# Nanobody swaps against MJ0365

The target is the uncharacterized protein MJ0365 from Methanocaldococcus jannaschii.

Target sequence: MAKAIIDIETTGLNPMEHRIVAIGVKLGDRDIILMDESEYYLLVNFWDTVEKEGIEKIIGFNIDFDWQFLKLRSLYHRLKIKHFRKYQGRVDLRQILNGSGGQYRKGTKLVDYCRFLGIDVPEDDANGSEIPELWEKFEEEGDEEAKRKICEHLKRDLERTWELYKILVDCGLIEE

Starting nanobody, numbered sequentially along the chain: QLQLVETGGGLVKPGGSLRLSCVVSGFTFSAYTYAWVRQAPGKELEWVSSIDVVTGRTYYEDSVKGRFTISTDNAKNTLYLQMSSLKPEDTAVYYCARNNGGPPRSVSSMTHWGQGTQVTVSS

Predicted starting complex, target first:
């Protein structure tokens, strides 16, 4: 039964108006980075990956954001999905760390927990708010450096999320 | 650089036909939904028709159903609007637009626009 760290990059925060431009899938030490100008083919490839790798559980920091995008964008394209149900199919590290109330706390992001726990956070990483502009540069201008920056951001967030997950398991906050 | 260029407008009598074309240059044509949107003199923009290029799924405003057909030629990166049974109320500037993933019938979801082509339906 495979578990995957999932992270996505989008052109905005509303899945009814914005689209996914990249999907990262981390299976232990192996990364699969999906990027495509066509959101339709990006999602076809994602669901093919889920099936081929036998992924039964997805893990992320605020994974409900990623799941809502995956679900609604797939529905937009009339694609068949695997339903990752809450608790049985989705593990939200943000909810575990911040509590079940879903409380927002100023400055409490993935990188804040990473710094607190000594997980490496390099300074030259693009932040998530830059992704729509970087994607536009790639799409409209052919800016391959912008594409590379999106890919690197995604890889680093997958690694951070994986390291955080391992700590939570080792300390007994997540049972496997 | 992404550009959308409309052609095919003109003067036509009521009951006549026109085919509008929109040539899309730049990035991947087949990755998006495209729309025709029109603006009659003194009126707001009105969505007319959309096509999801990847799936071929189409959408039509009620007043043009059965009269207008949206289509594409993916090899030429070209969007078409075949208009028939034209009426004086179809008189407008017709724009081709790209939708980046929002509701297919929504003018506010169109992010890239052509310059427009004039269609005039008059006796």

All structures and effects on binding here are computed predictions, not measurements.

## V54P

What happens when V54P puts a proline into the binder's CDR2?

Computed binding stays about level, so the starting design remains the running best. Valine rests against target Y40 and Y41, while proline reaches only Y40. Binder Y32 also leaves target E139, and binder S109 loses its hydrogen bond to target E17, apparently at little cost.

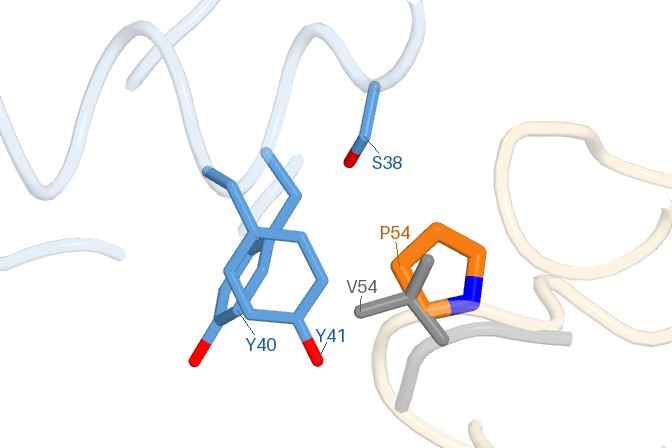
V54P beside target S38, Y40 and Y41, with the old side chain gray, the new one orange and target residues blue. In every panel, a dashed line is a polar contact in that particular model; the text follows the consensus of the predictions, so the two can differ.

## T33I, V54P and R57I

How does V54P fare alongside T33I in CDR1 and R57I in CDR2?

Predicted binding hardly moves, and the swaps are dropped. Binder I33 settles against target Y76, which threonine only grazed, and binder I57 keeps contact with target R78 without bringing a like charge. The loss of contact with target Y41, and of hydrogen bonds from binder Y32 and S109, may offset these changes.

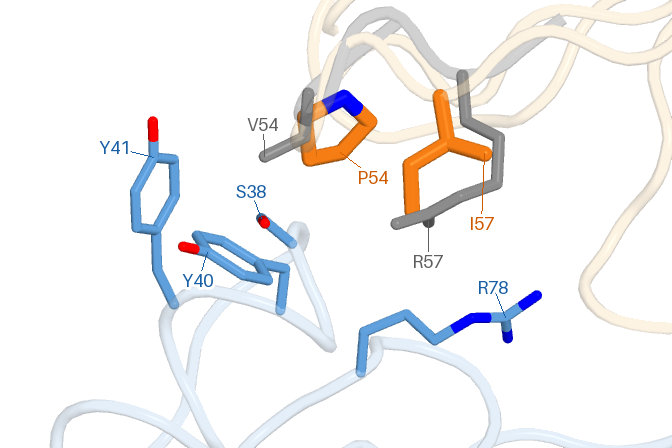
V54P and R57I with target S38, Y40, Y41 and R78.

## T33I and S106R

What comes of pairing T33I with S106R in CDR3?

The variant roughly ties in silico, leaving the running best unchanged. Binder I33 again meets target Y76, and binder R106 forms a salt bridge with target E17 where serine had no steady contact. However, that glutamate loses its hydrogen bond to binder S109, so it may simply be trading partners.

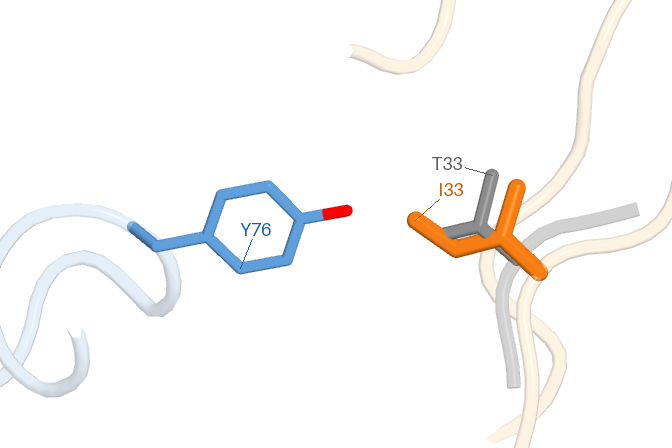
T33I with target Y76.

## H112D

What does H112D do near the end of CDR3?

Computed binding goes down sharply, and the swap is discarded. The histidine only brushes target E140, yet with aspartate the nanobody cannot be placed reliably. Repulsion between the new carboxylate and the acidic stretch around target E140 is a plausible cause.

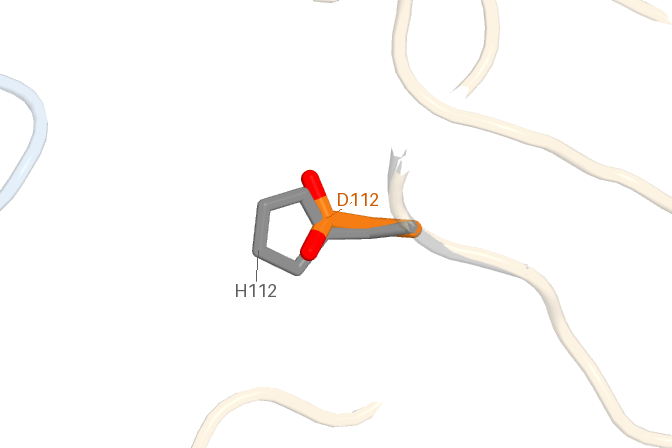
H112D, with the old binder laid onto the new pose.

## T58K, N100S and S109T

Which way do T58K in CDR2 and N100S and S109T in CDR3 move the design?

It is predicted to bind more weakly, so the starting design stays. Binder position 58 has no steady contact before or after, and position 100 touches the target only lightly. Binder T109 lies against target E17 but lacks serine's hydrogen bond, and binder A31 leaves target S38. New backbone hydrogen bonds appear elsewhere, so the contacts do not clearly explain the loss.

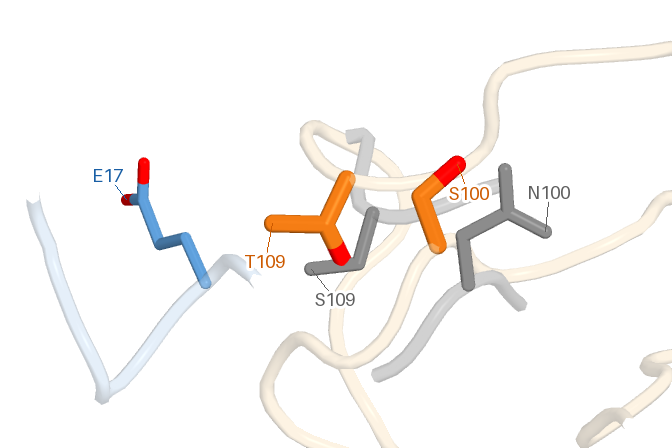
N100S and S109T with target E17.

## N100R, S106R and T111K

What follows when N100R, S106R and T111K add positive charge to CDR3?

The result is a predicted gain, and this variant becomes the running best. From positions that had no steady contact, binder R106 forms a salt bridge with target E17 and binder K111 with target E136. Binder R100, like the asparagine, only skims target E17 and R19, while binder S109 loses its hydrogen bond. A more positive loop seems to suit these glutamates, although no single swap can take the credit.

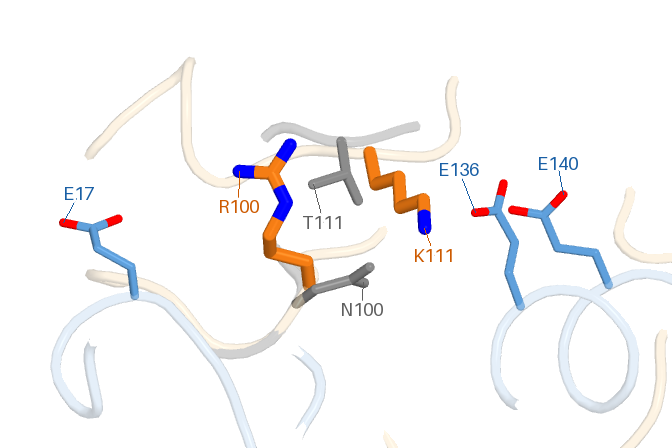
N100R and T111K with target E17, E136 and E140.

## K111T

Does it matter if K111T restores the original threonine?

Computed binding is about the same, and the running best keeps K111. The salt bridge to target E136 disappears, while binder R100 moves into closer contact with target E17. That bridge therefore looks dispensable. The previous gain more likely involves binder R100, alone or together with R106.

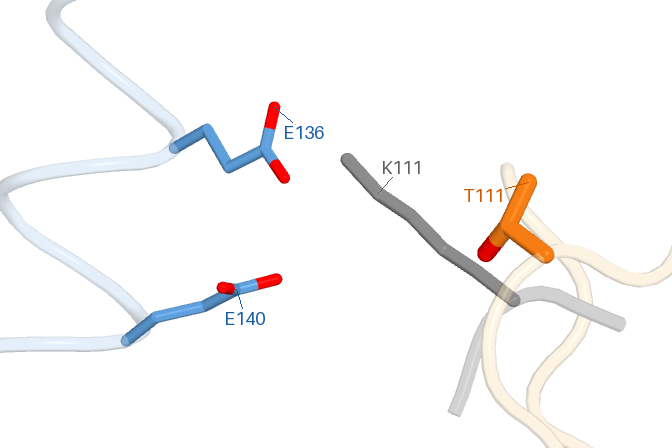
K111T with target E136 and E140.

## R57W, G101V and P103N

How does the design respond to R57W in CDR2 with G101V and P103N in CDR3?

It underperforms badly in silico and is set aside. In the running best, the backbone of binder G101 hydrogen-bonds to target R73, and binder P103 lightly touches target M16 and E17. The variant has no dependable pose to compare. Replacing glycine and proline may reshape the loop, but the bulky tryptophan near target R78 could also contribute.

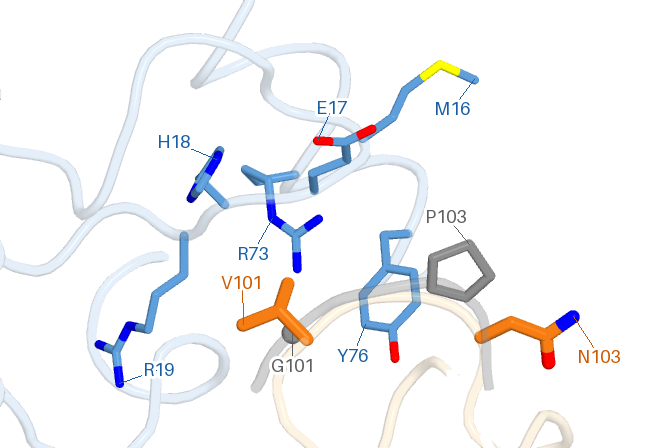
G101V and P103N with target M16, E17, H18, R19, R73 and Y76.

## F27H

What is the effect of exchanging one ring for another in CDR1 with F27H?

The variant is predicted to bind more tightly and becomes the running best. Histidine keeps the contact with target E37 and adds target F138. Binder Y32 now hydrogen-bonds to target E37, and the backbones of binder L2 and target E140 pair up. A smaller, polar ring probably fits these acidic surroundings better and lets its neighbours settle.

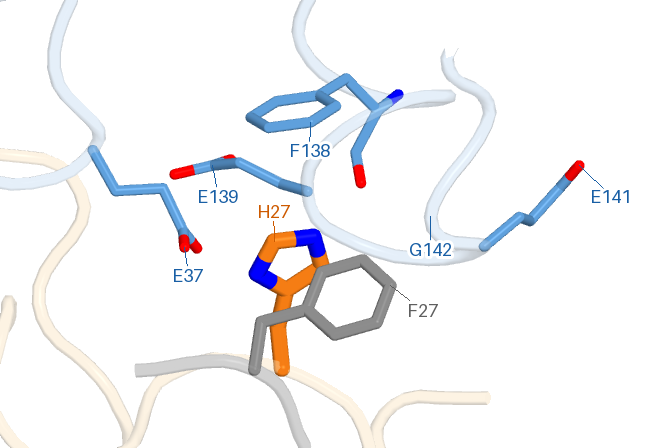
F27H with target E37, F138, E139, E141 and G142.

## V53P, V54P and R57Y

Where do V53P, V54P and R57Y, all in CDR2, leave the design?

There is no appreciable predicted change, and none is kept. Binder position 53 still lacks a steady contact, and P54 again gives up target Y41. Binder Y57 lies against target R78 without arginine's like charge. As with R57I, removing that charge brings no net benefit, though both swaps come with V54P.

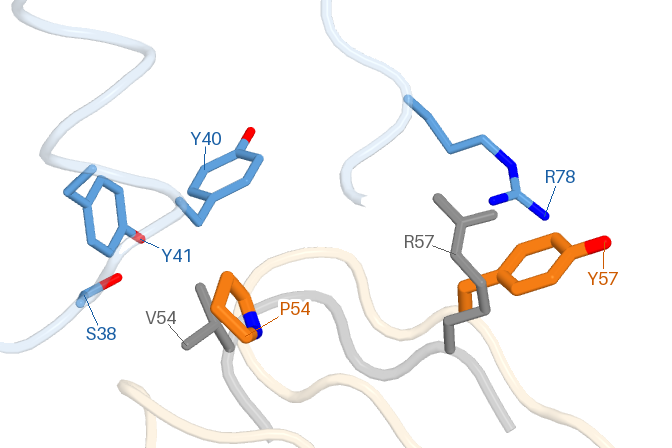
V54P and R57Y with target S38, Y40, Y41 and R78.

## H27F, T28G and G101N

What if H27F and T28G in CDR1 accompany G101N in CDR3?

Computed binding goes down, and the running best stands. Binder G28 lacks the hydroxyl of threonine and loses the hydrogen bond to target E37, and the bonds that binder L2 and Y32 gained with F27H vanish. Binder N101 retains the backbone bond to target R73 and also meets target R19. Undoing F27H could account for the loss, so the effect of asparagine is unclear.

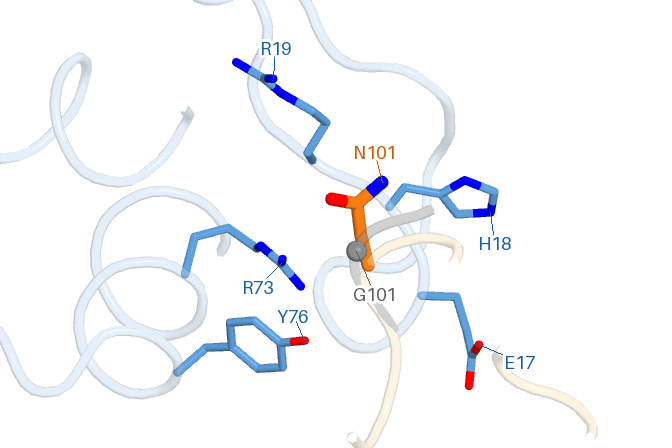
G101N with target E17, H18, R19, R73 and Y76.

## T28Y and A31Y

How do the tyrosines of T28Y and A31Y perform in CDR1?

They bring a large predicted loss and are not carried forward. Binder Y28 touches target E37 without threonine's hydrogen bond, and binder Y31 keeps target S38 but loses E37. Binder Y32 also lets go of that glutamate. The big rings probably disturb a fit that depends on small side chains.

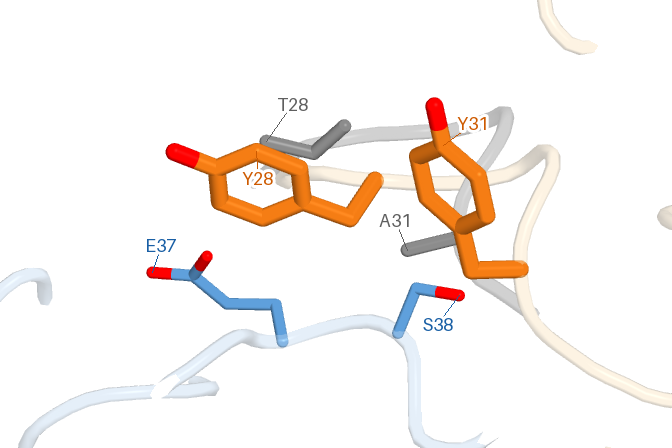
T28Y and A31Y with target E37 and S38.

## T33I and D52M

What happens when T33I is combined with D52M in CDR2?

This variant outperforms the running best in silico and replaces it. Binder T33 had no steady contact, and D52 only grazed target H77. Now isoleucine and methionine both press against target Y76, plausibly giving its ring a nonpolar cover, although binder Y32 loses its hydrogen bond to target E139. Earlier variants with T33I only tied, so methionine or the pairing may matter, but neither swap is tested alone.

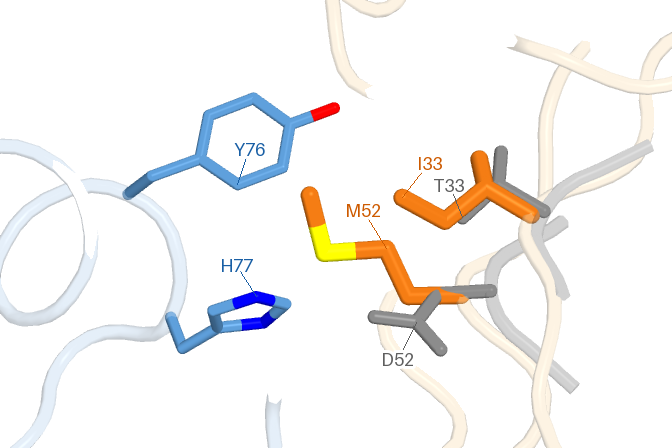
T33I and D52M with target Y76 and H77.

## G102V

What does adding a side chain with G102V do to CDR3?

The nanobody is predicted to bind far more weakly, so glycine stays. Valine preserves the backbone hydrogen bond to target Y76 and adds contact with target E17. However, salt bridges break between binder R100 and target E17, and between binder R98 and target E139. The branched side chain seems to shift the loop at the expense of its charge pairs.

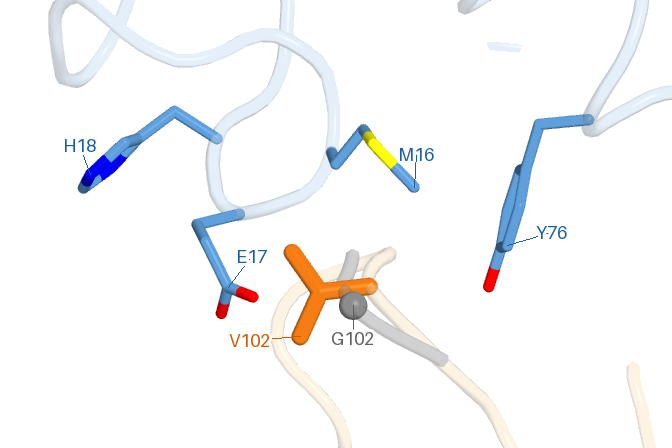
G102V with target M16, E17, H18 and Y76.

## M52W

How does M52W compare with the methionine it replaces?

Computed binding goes down steeply, and methionine is retained. Tryptophan still lies against target Y76 and even hydrogen-bonds to its backbone. But CDR1 rearranges: binder H27 and T28 lose their hydrogen bonds to target E37, while binder A31 and Y32 find new contacts. The larger ring may push the nanobody out of its better position.

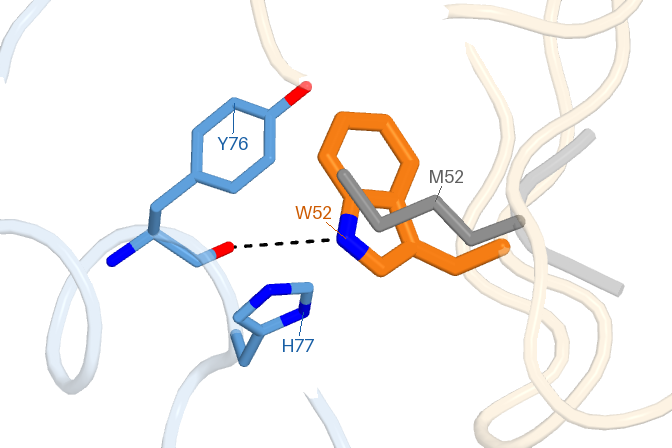
M52W with target Y76 and H77.

## H27Y, G101E and P103K

What results from H27Y in CDR1 together with G101E and P103K in CDR3?

The predicted loss is large, and the running best is unchanged. No trustworthy pose emerges, so the cause is uncertain. Tyrosine may not reproduce the hydrogen bonds that binder H27 now makes to target E37 and the backbone of target F138 and E139. Changing binder G101 and P103 together may also distort the loop, as suspected before.

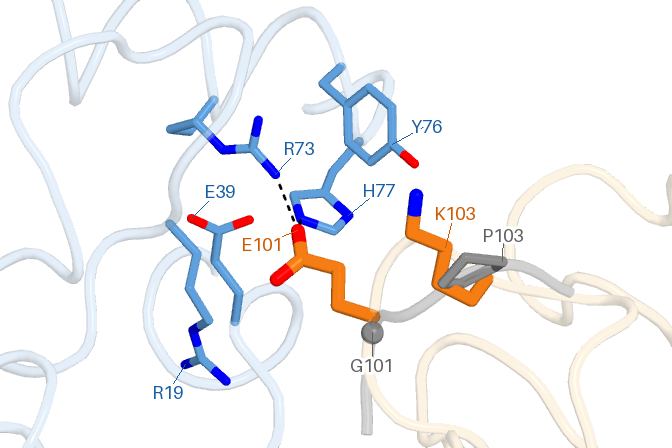
G101E and P103K with target R19, E39, R73, Y76 and H77, with the old binder laid onto the new pose.

## H27S and A31T

How do the hydroxyl side chains of H27S and A31T fare in CDR1?

The variant underperforms in silico and is not adopted. Serine still hydrogen-bonds to target E37, but seems too short to reach the backbone of target F138 and E139. Binder T31, like the tyrosine tried there, touches target S38 while losing E37. Either swap could be responsible.

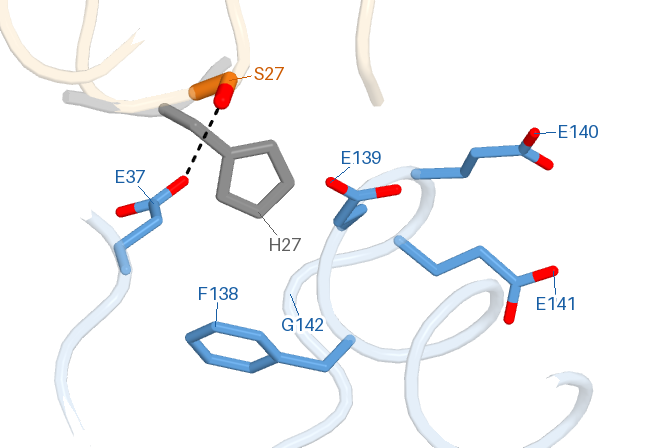
H27S with target E37 and F138 through G142.

## The final design and what the target favors

The overall best carries F27H, T33I, D52M, N100R, S106R and T111K, and is predicted to bind far more tightly than the starting nanobody.

Final sequence: QLQLVETGGGLVKPGGSLRLSCVVSGHTFSAYIYAWVRQAPGKELEWVSSIMVVTGRTYYEDSVKGRFTISTDNAKNTLYLQMSSLKPEDTAVYYCARNRGGPPRRVSSMKHWGQGTQVTVSS

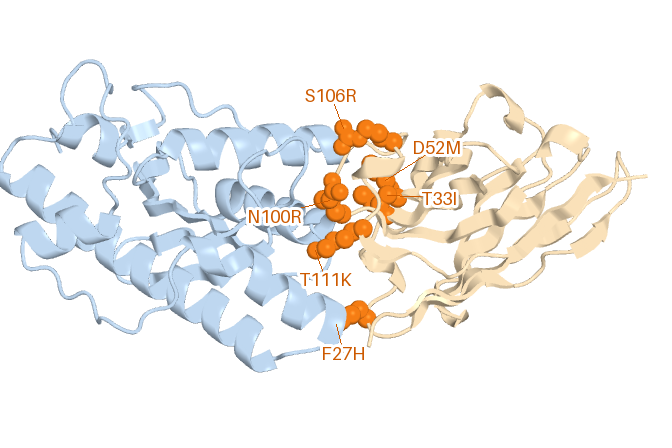
The final complex, with the target pale blue, the binder pale orange and side chains that differ from the start as orange spheres.

The predictions favor a compact CDR1 that offers hydrogen bonds around target E37. Histidine at binder position 27 has the clearest support, since it gives a gain on its own. Binder T28 and Y32 bond to the same glutamate, with a small A31 beside them.

At target Y76, they favor medium-sized nonpolar side chains, binder I33 and M52, while binder V54 and T55 cover the patch around target Y40. In CDR3 they favor positive charge: binder R98 pairs with target E139, and binder R100 and R106 with target E17. Binder K111 appears optional, and positions 53, 54 and 57 tolerate some change.

The predictions argue against tyrosines at binder positions 28 and 31 together, tryptophan at 52, valine at 102 and aspartate at 112. They also favor leaving binder G101, G102 and P103 intact, where the backbone bonds to target R73 and Y76.